The target is a putative pterin-4-alpha-carbinolamine dehydratase from Rhodopseudomonas palustris.

Target sequence: MVERLTGRERQQALQSIAGWREVEGRDAIARSFVFTDFNEAFGFMTRVALVAEKADHHPEWRNVYKTVEVVLTTHDAGGVTRRDIDLAAAMNAIAGQFGVA

Starting minibinder sequence: MEVLSDAIVAEADGRRYAFYPYRNDGRLTLRVEELDPDDPDDGDIVAYLHLTRLAPGRFAVRVASARGEPSEELLREAVRAAEEALR

The predicted pose of the binder on its target:
């Protein structure tokens, strides 16, 4: 079990994941990914699902048409951990394969 | 998000706080952590503050979330931290 990120370590981790923001009022991070169409959005989600299952760490997310809204947090730790940062980075990399920066 | 600087540490109400300044979609935000007196590298998130510059040297402060109501002293220190982060 990993611990919640705080302080300088948290700030440095957040700098490493472009496009993500803190969810104010909850210890969580969020990003919205917008793709060209539904097929790309669903393809993104299926690729992320494989990574999430291998890591045993799953996002809170929703998809409407070409948009995927994602929230990451580690419930057992009560907030954002390294596991959330790692999954966020993986999501960014996968989105980049679809041309979404 | 655009991180603007390292933590800016201040004291308010007899407690030590770290303000972490960043911009999210152009909005200046401070994550406020109350520092553990026994471990200065460890803190708890107690507030998120949105700061909007109204004029040079003058900010409106909006409490986006907080555990309890931030004191006037803490809010004054938050304004000073925002000014420092934008320097």
């Amino acid at each position: 079990m990993v611990e919640r990120l705080t302080g300088r370590e948290r700030q440095q981790a957040l700098q490493s994941i472009a496009g993500w923001r803190e969810v104010e009022g909850r210890d969580a991070i969020a990003r919205s990914f917008v793709f060209t169409d539904f097929n790309e959005a669903f393809g993104f989600m299926t690729r992320v699902a494989l990574v999430a299952e291998k890591a045993d760490h799953h996002p809170e997310w929703r998809n409407v048409y070409k948009t995927v809204e994602v929230v990451l947090t580690t419930h057992d730790a009560g907030g954002v951990t390294r596991r959330d940062i790692d999954l966020a980075a993986a999501m960014n990399a996968i989105a980049g394969q679809f041309g979404v920066a | 998000m655009e991180v603007l600087s390292d933590a800016i540490v201040a004291e308010a109400d007899g407690r030590r706080y770290a303000f972490y300044p960043y911009r999210n979609d152009g909005r200046l935000t401070l994550r406020v952590e109350e520092l553990d007196p026994d471990d200065p590298d460890d803190g708890d998130i107690v507030a998120y503050l949105h700061l909007t510059r109204l004029a040079p040297g003058r900010f409106a402060v909006r409490v986006a979330s907080a555990r309890g109501e931030p004191s006037e002293e803490l809010l004054r220190e938050a304004v000073r931290a925002a000014e420092e982060a934008l320097r």

All structures and binding outcomes here are computed predictions, not laboratory measurements.

What is the predicted binding outcome of Y22F+T29V in the binder?

No meaningful shift, so the starting design remains the running best. Binder Y22 only grazes target E22 and E24, and F22 grazes just E22, while position 29 stays at the fringe of target E24. Binder D6 gains a salt bridge to target R8. Neither lost hydroxyl appears to contribute much.

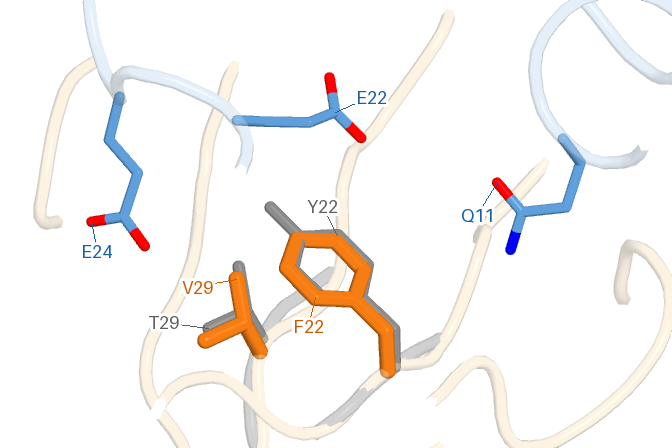
Y22F+T29V near target Q11, E22 and E24, with old side chains in gray, new ones in orange and target residues in blue. Throughout, dashed lines are the polar contacts of just the one model drawn; the description keeps to bonds found in a majority of the models.

How does E33T+H50N look for predicted binding?

Poor: it deteriorates. In the running best, binder E33 rests against target T6 and hydrogen-bonds to the G7 backbone, while binder H50 hydrogen-bonds to target E24. Shorter side chains may not reach these partners, but the variant cannot be placed reliably on the target.

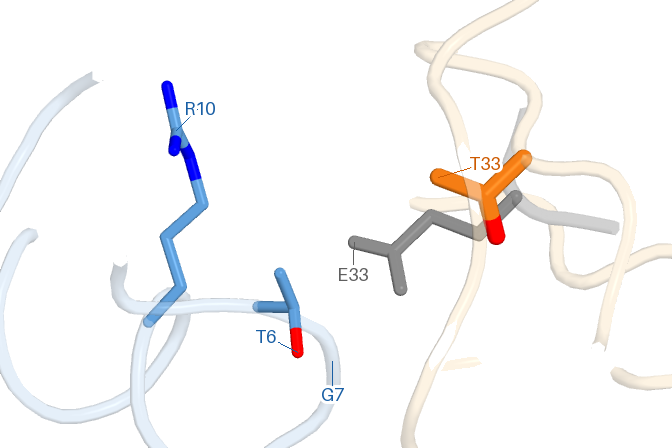
E33T near target T6, G7 and R10.

Is binding expected to be worse or better with R31K+S65Y?

Worse. Binder R31, on strand 3, forms a salt bridge with target E22 and a hydrogen bond with Q11, and binder S65 hydrogen-bonds to the target G25 backbone. The new pose is uncertain. Lysine keeps the charge but may not span both partners, and tyrosine may crowd the target loop.

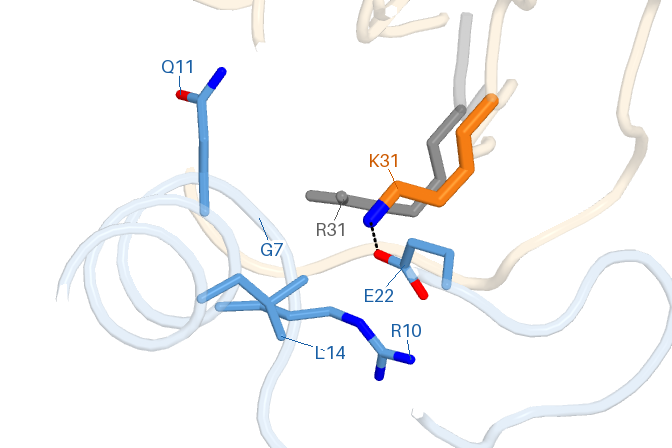
R31K near target R10, Q11 and E22.

What does Y20S+Y48K do to predicted binding?

It improves it, and this design becomes the running best. On strand 2, binder S20 still touches target Q11 but gives up tyrosine's contacts with G7 and the R8 backbone. On strand 4, binder K48 trades tyrosine's packing against target E22 and E24, and its hydrogen bond to E22, for an E22 salt bridge and hydrogen bonds to the V23 and R26 backbones.

Binder S5 and P21 gain backbone hydrogen bonds to target Q11, and binder A7 meets target G7, although binder H50 and S65 each lose a contact. The smaller serine may let neighboring backbone settle against the target helix, but neither substitution is tested alone.

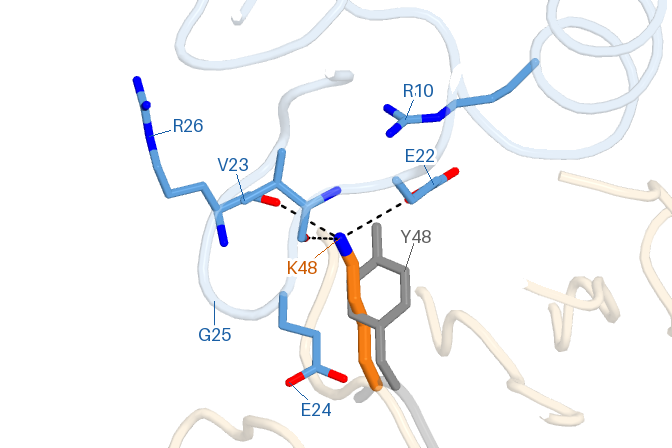
Y48K near target E22, V23, E24 and R26.

How does binding look in the model with Y22V+R31V?

Very poor: it falls far below the running best, with no dependable pose. Binder Y22 had been lying against target E22, while binder R31 engaged target R10, Q11 and E22. Valine is short and nonpolar, so lost reach and charge pairing are plausible causes.

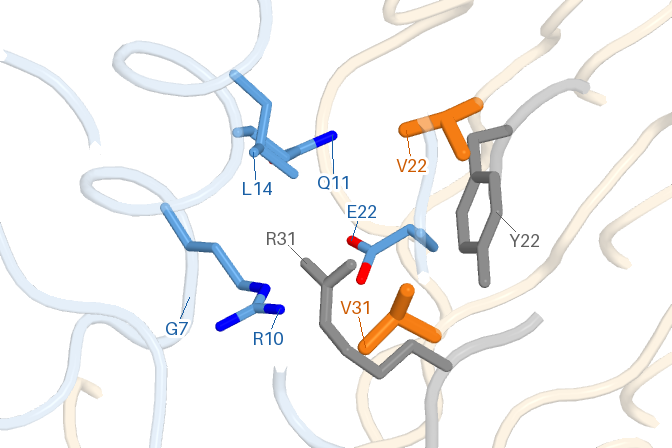
Y22V+R31V near target R10, Q11 and E22.

Is predicted binding worse or better with Y22K+K48R?

Far worse. Binder Y22 and K48 both meet target E22 in the running best, and two positive side chains might seem to suit that acid. Yet no convincing placement emerges, suggesting that charge cannot stand in for shape here.

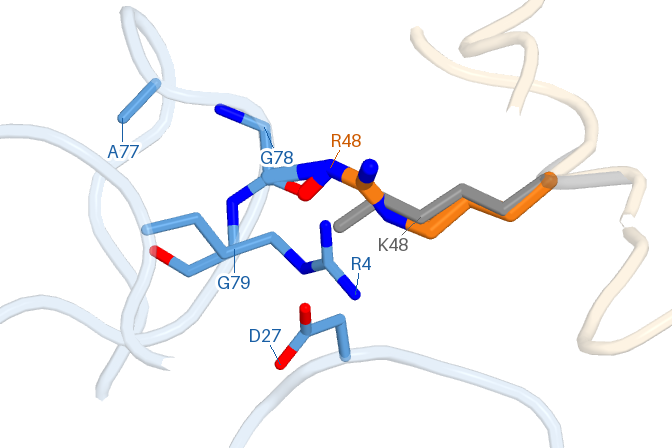
K48R, with the old binder laid onto the new pose and target R4, D27 and A77 to G79 drawn.

What is the computed outcome of F19M+S20F+Y22F?

Little change, and the running best stands. Binder position 19 has no lasting target contact either way, F22 keeps the packing against target E22, and F20 touches target G7 as well as Q11. Gains elsewhere, including a salt bridge from binder R27 to target E24, may be offset as binder V3, S5 and A7 lose contacts with target Q11 or G7.

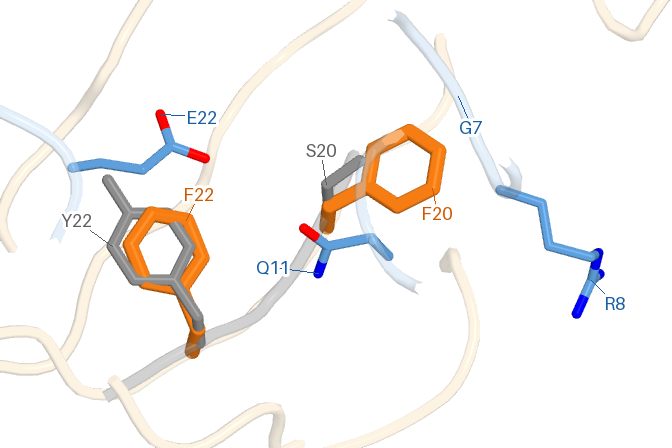
S20F+Y22F near target G7, R8, Q11 and E22.

How does P21Q+I45Q+S65T look for modelled binding?

Very poor: it drops sharply, and the binder's placement is unclear. Beforehand, the backbone of binder P21 hydrogen-bonds to target Q11, binder I45 leans on target D27, and binder S65 just brushes target G25. Losing proline's rigidity or isoleucine's packing could be responsible.

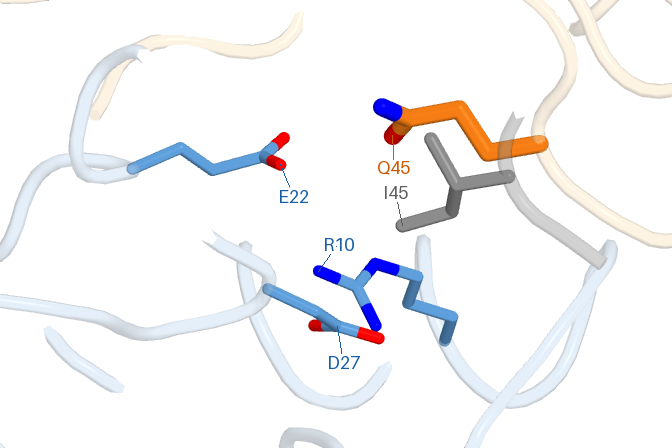
I45Q near target R10, E22 and D27.

Does A7V+Y22V make predicted binding worse or better?

Much worse, with no trustworthy pose. Binder A7 sits in a loop against target G7, where valine may be too bulky. At binder position 22, valine again removes the ring that lies against target E22.

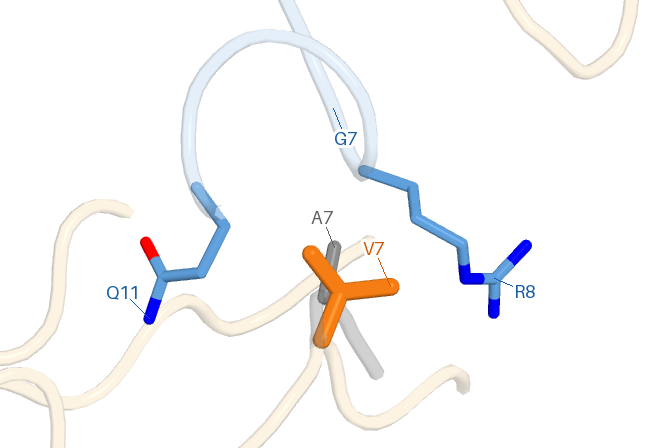
A7V near target G7, R8 and Q11.

What is the expected binding outcome of Y22F+K48Y?

An improvement, giving a new running best that differs from the start by Y20S+Y22F. Binder F22 still lies against target E22. The restored Y48 replaces lysine's salt bridge and backbone bonds with a hydrogen bond to target E22 and packing against E22 and E24. Binder H50 and S65 regain their contacts with target E24 and G25, respectively. This suggests that the earlier gain owed more to Y20S than to Y48K.

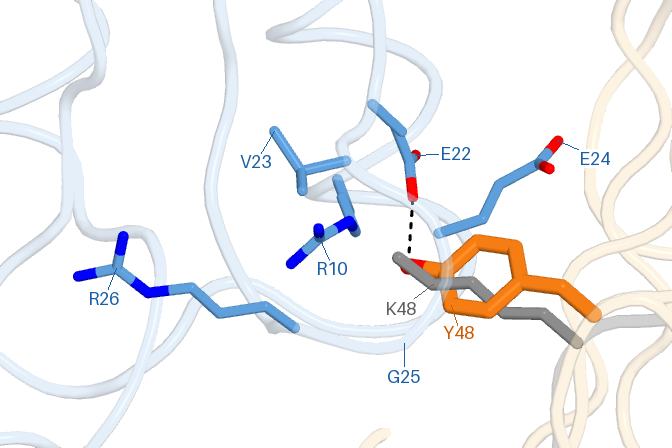
K48Y near target E22, E24 and G25.

How does S20F+T29V look for predicted binding?

Poor: it weakens. Binder F20 adds contact with target G7, position 29 still only skims target E24, and binder N24 reaches target R21. However, binder V3, S5 and D6 lose contacts with target L14, Q11 and R8, respectively. Loosening that binder loop may outweigh the gains.

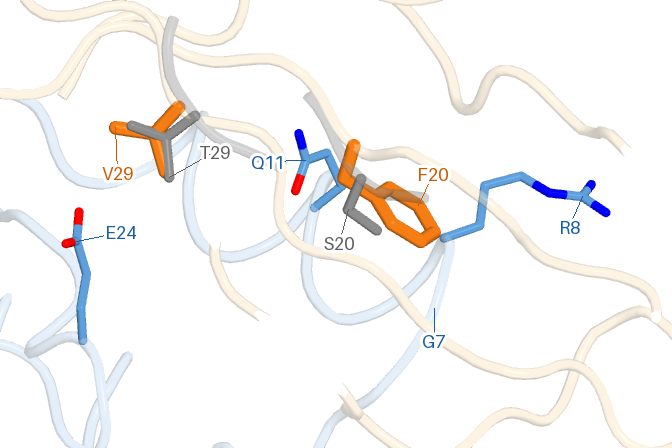
S20F+T29V near target G7, R8, Q11 and E24.

Is modelled binding worse or better with M1K+D44Q+I45Y?

Far worse, and the new contacts cannot be read reliably. In the running best, binder M1 nestles among target L14, W20, R21 and E22, binder D44 pairs with target R4, and binder I45 touches target D27. Adding charge at the first site, removing it at the second or adding bulk at the third could each be costly.

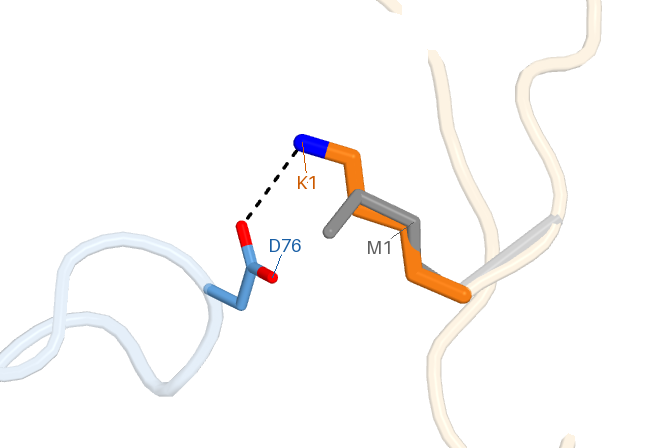
M1K, with the old binder laid onto the new pose and target D76 drawn.

What happens to predicted binding with D6S+S20D?

A large reduction, with no clear docking arrangement. Binder D6 had been touching target R8, and binder S20 target Q11. The substitutions remove an acid from beside an arginine and put one where it may be partly buried without a partner.

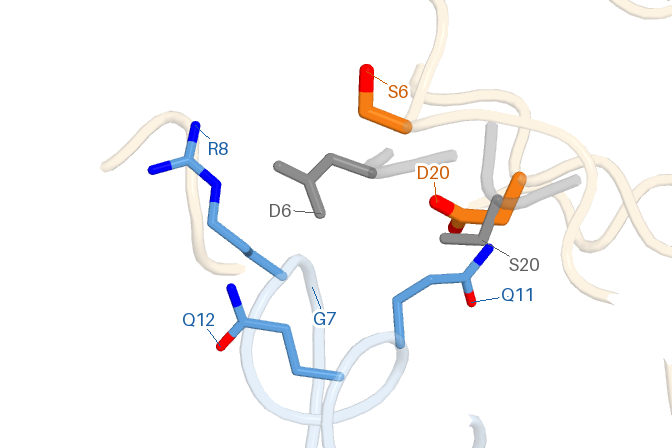
D6S+S20D near target G7, R8, Q11 and Q12.

How does R31Q+S65L look for computed binding?

Very poor: it declines steeply, and the pose is in doubt. Glutamine cannot reproduce binder R31's salt bridge to target E22, and leucine lacks the hydroxyl that binder S65 offers the target G25 backbone. Either loss could matter.

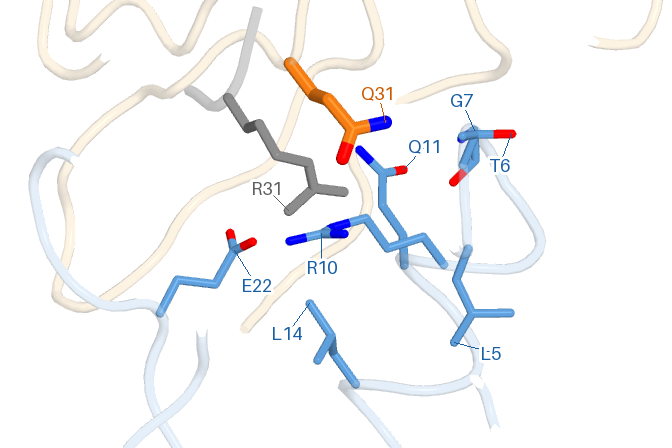
R31Q near target R10, Q11 and E22.

Is binding predicted to be worse or better with M1W+A64R?

Much worse, with no credible placement. Rigid tryptophan may not fit where the binder's flexible M1 lies against target L14 and W20. Binder A64 is only marginally in contact with target E24, and putting arginine near that acid does not rescue the pair.

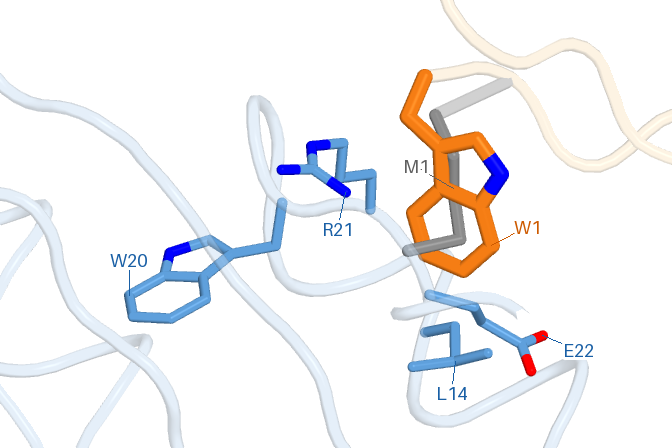
M1W near target L14, W20, R21 and E22.

What is the predicted binding outcome of S20F+L28P+R67K?

A large improvement, and all three substitutions are kept. Binder F20 covers target G7 as well as Q11, while binder positions 28 and 67 make no consistent target contact before or after. Binder N24 and D25 gain packing against target E22 and R21, respectively, as binder V3, D6 and P21 each lose a contact.

Proline may reshape the adjacent binder turn around D25. Because S20F also appears in a neutral trial and an unfavorable one, it cannot take the credit alone, and the contacts do not explain the size of the gain.

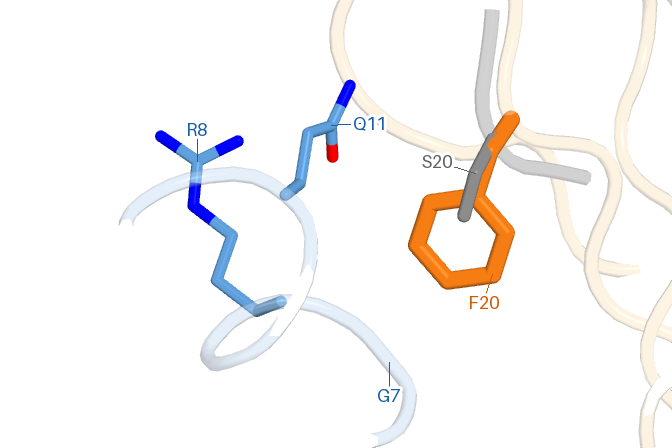
S20F near target G7, R8 and Q11.

Which design is best overall?

The one carrying Y20F+Y22F+L28P+R67K relative to the start. It is predicted to bind far better than the starting design, with a confidently modelled interface.

Final sequence: MEVLSDAIVAEADGRRYAFFPFRNDGRPTLRVEELDPDDPDDGDIVAYLHLTRLAPGRFAVRVASAKGEPSEELLREAVRAAEEALR

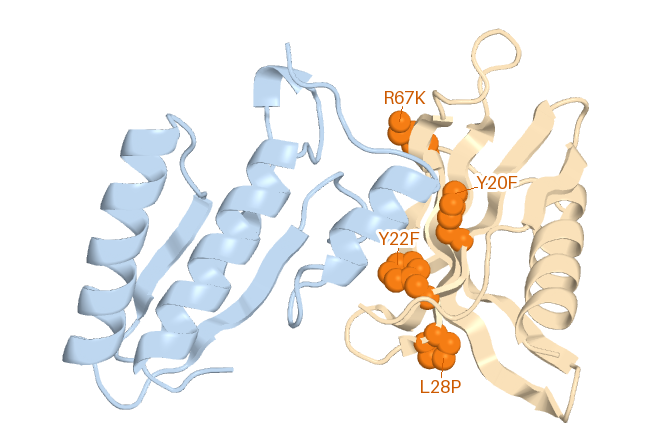
The whole final complex, with the target in pale blue, the binder in pale orange and side chains that differ from the start as orange spheres.

What does this target want from a binder?

The predictions favor surrounding target E22 and E24 with rings and hydrogen-bonding groups: binder F22, N24, Y48 and H50, with R31 supplying a salt bridge. They also favor flexible, nonpolar M1 against target L14 and W20, and small, polar S65 beside target G25. The binder's acidic D6 and D44 pair with target R8 and R4, while its E33 reaches the target G7 backbone. Binder position 20, facing target Q11, accepts serine or phenylalanine depending on context, with phenylalanine faring best alongside P28 and K67.

The predictions disfavor designs that lose the ring at binder position 22, put an acid at 20, or replace M1, R31, I45 or S65. Those substitutions all came in combinations, so their individual costs remain uncertain.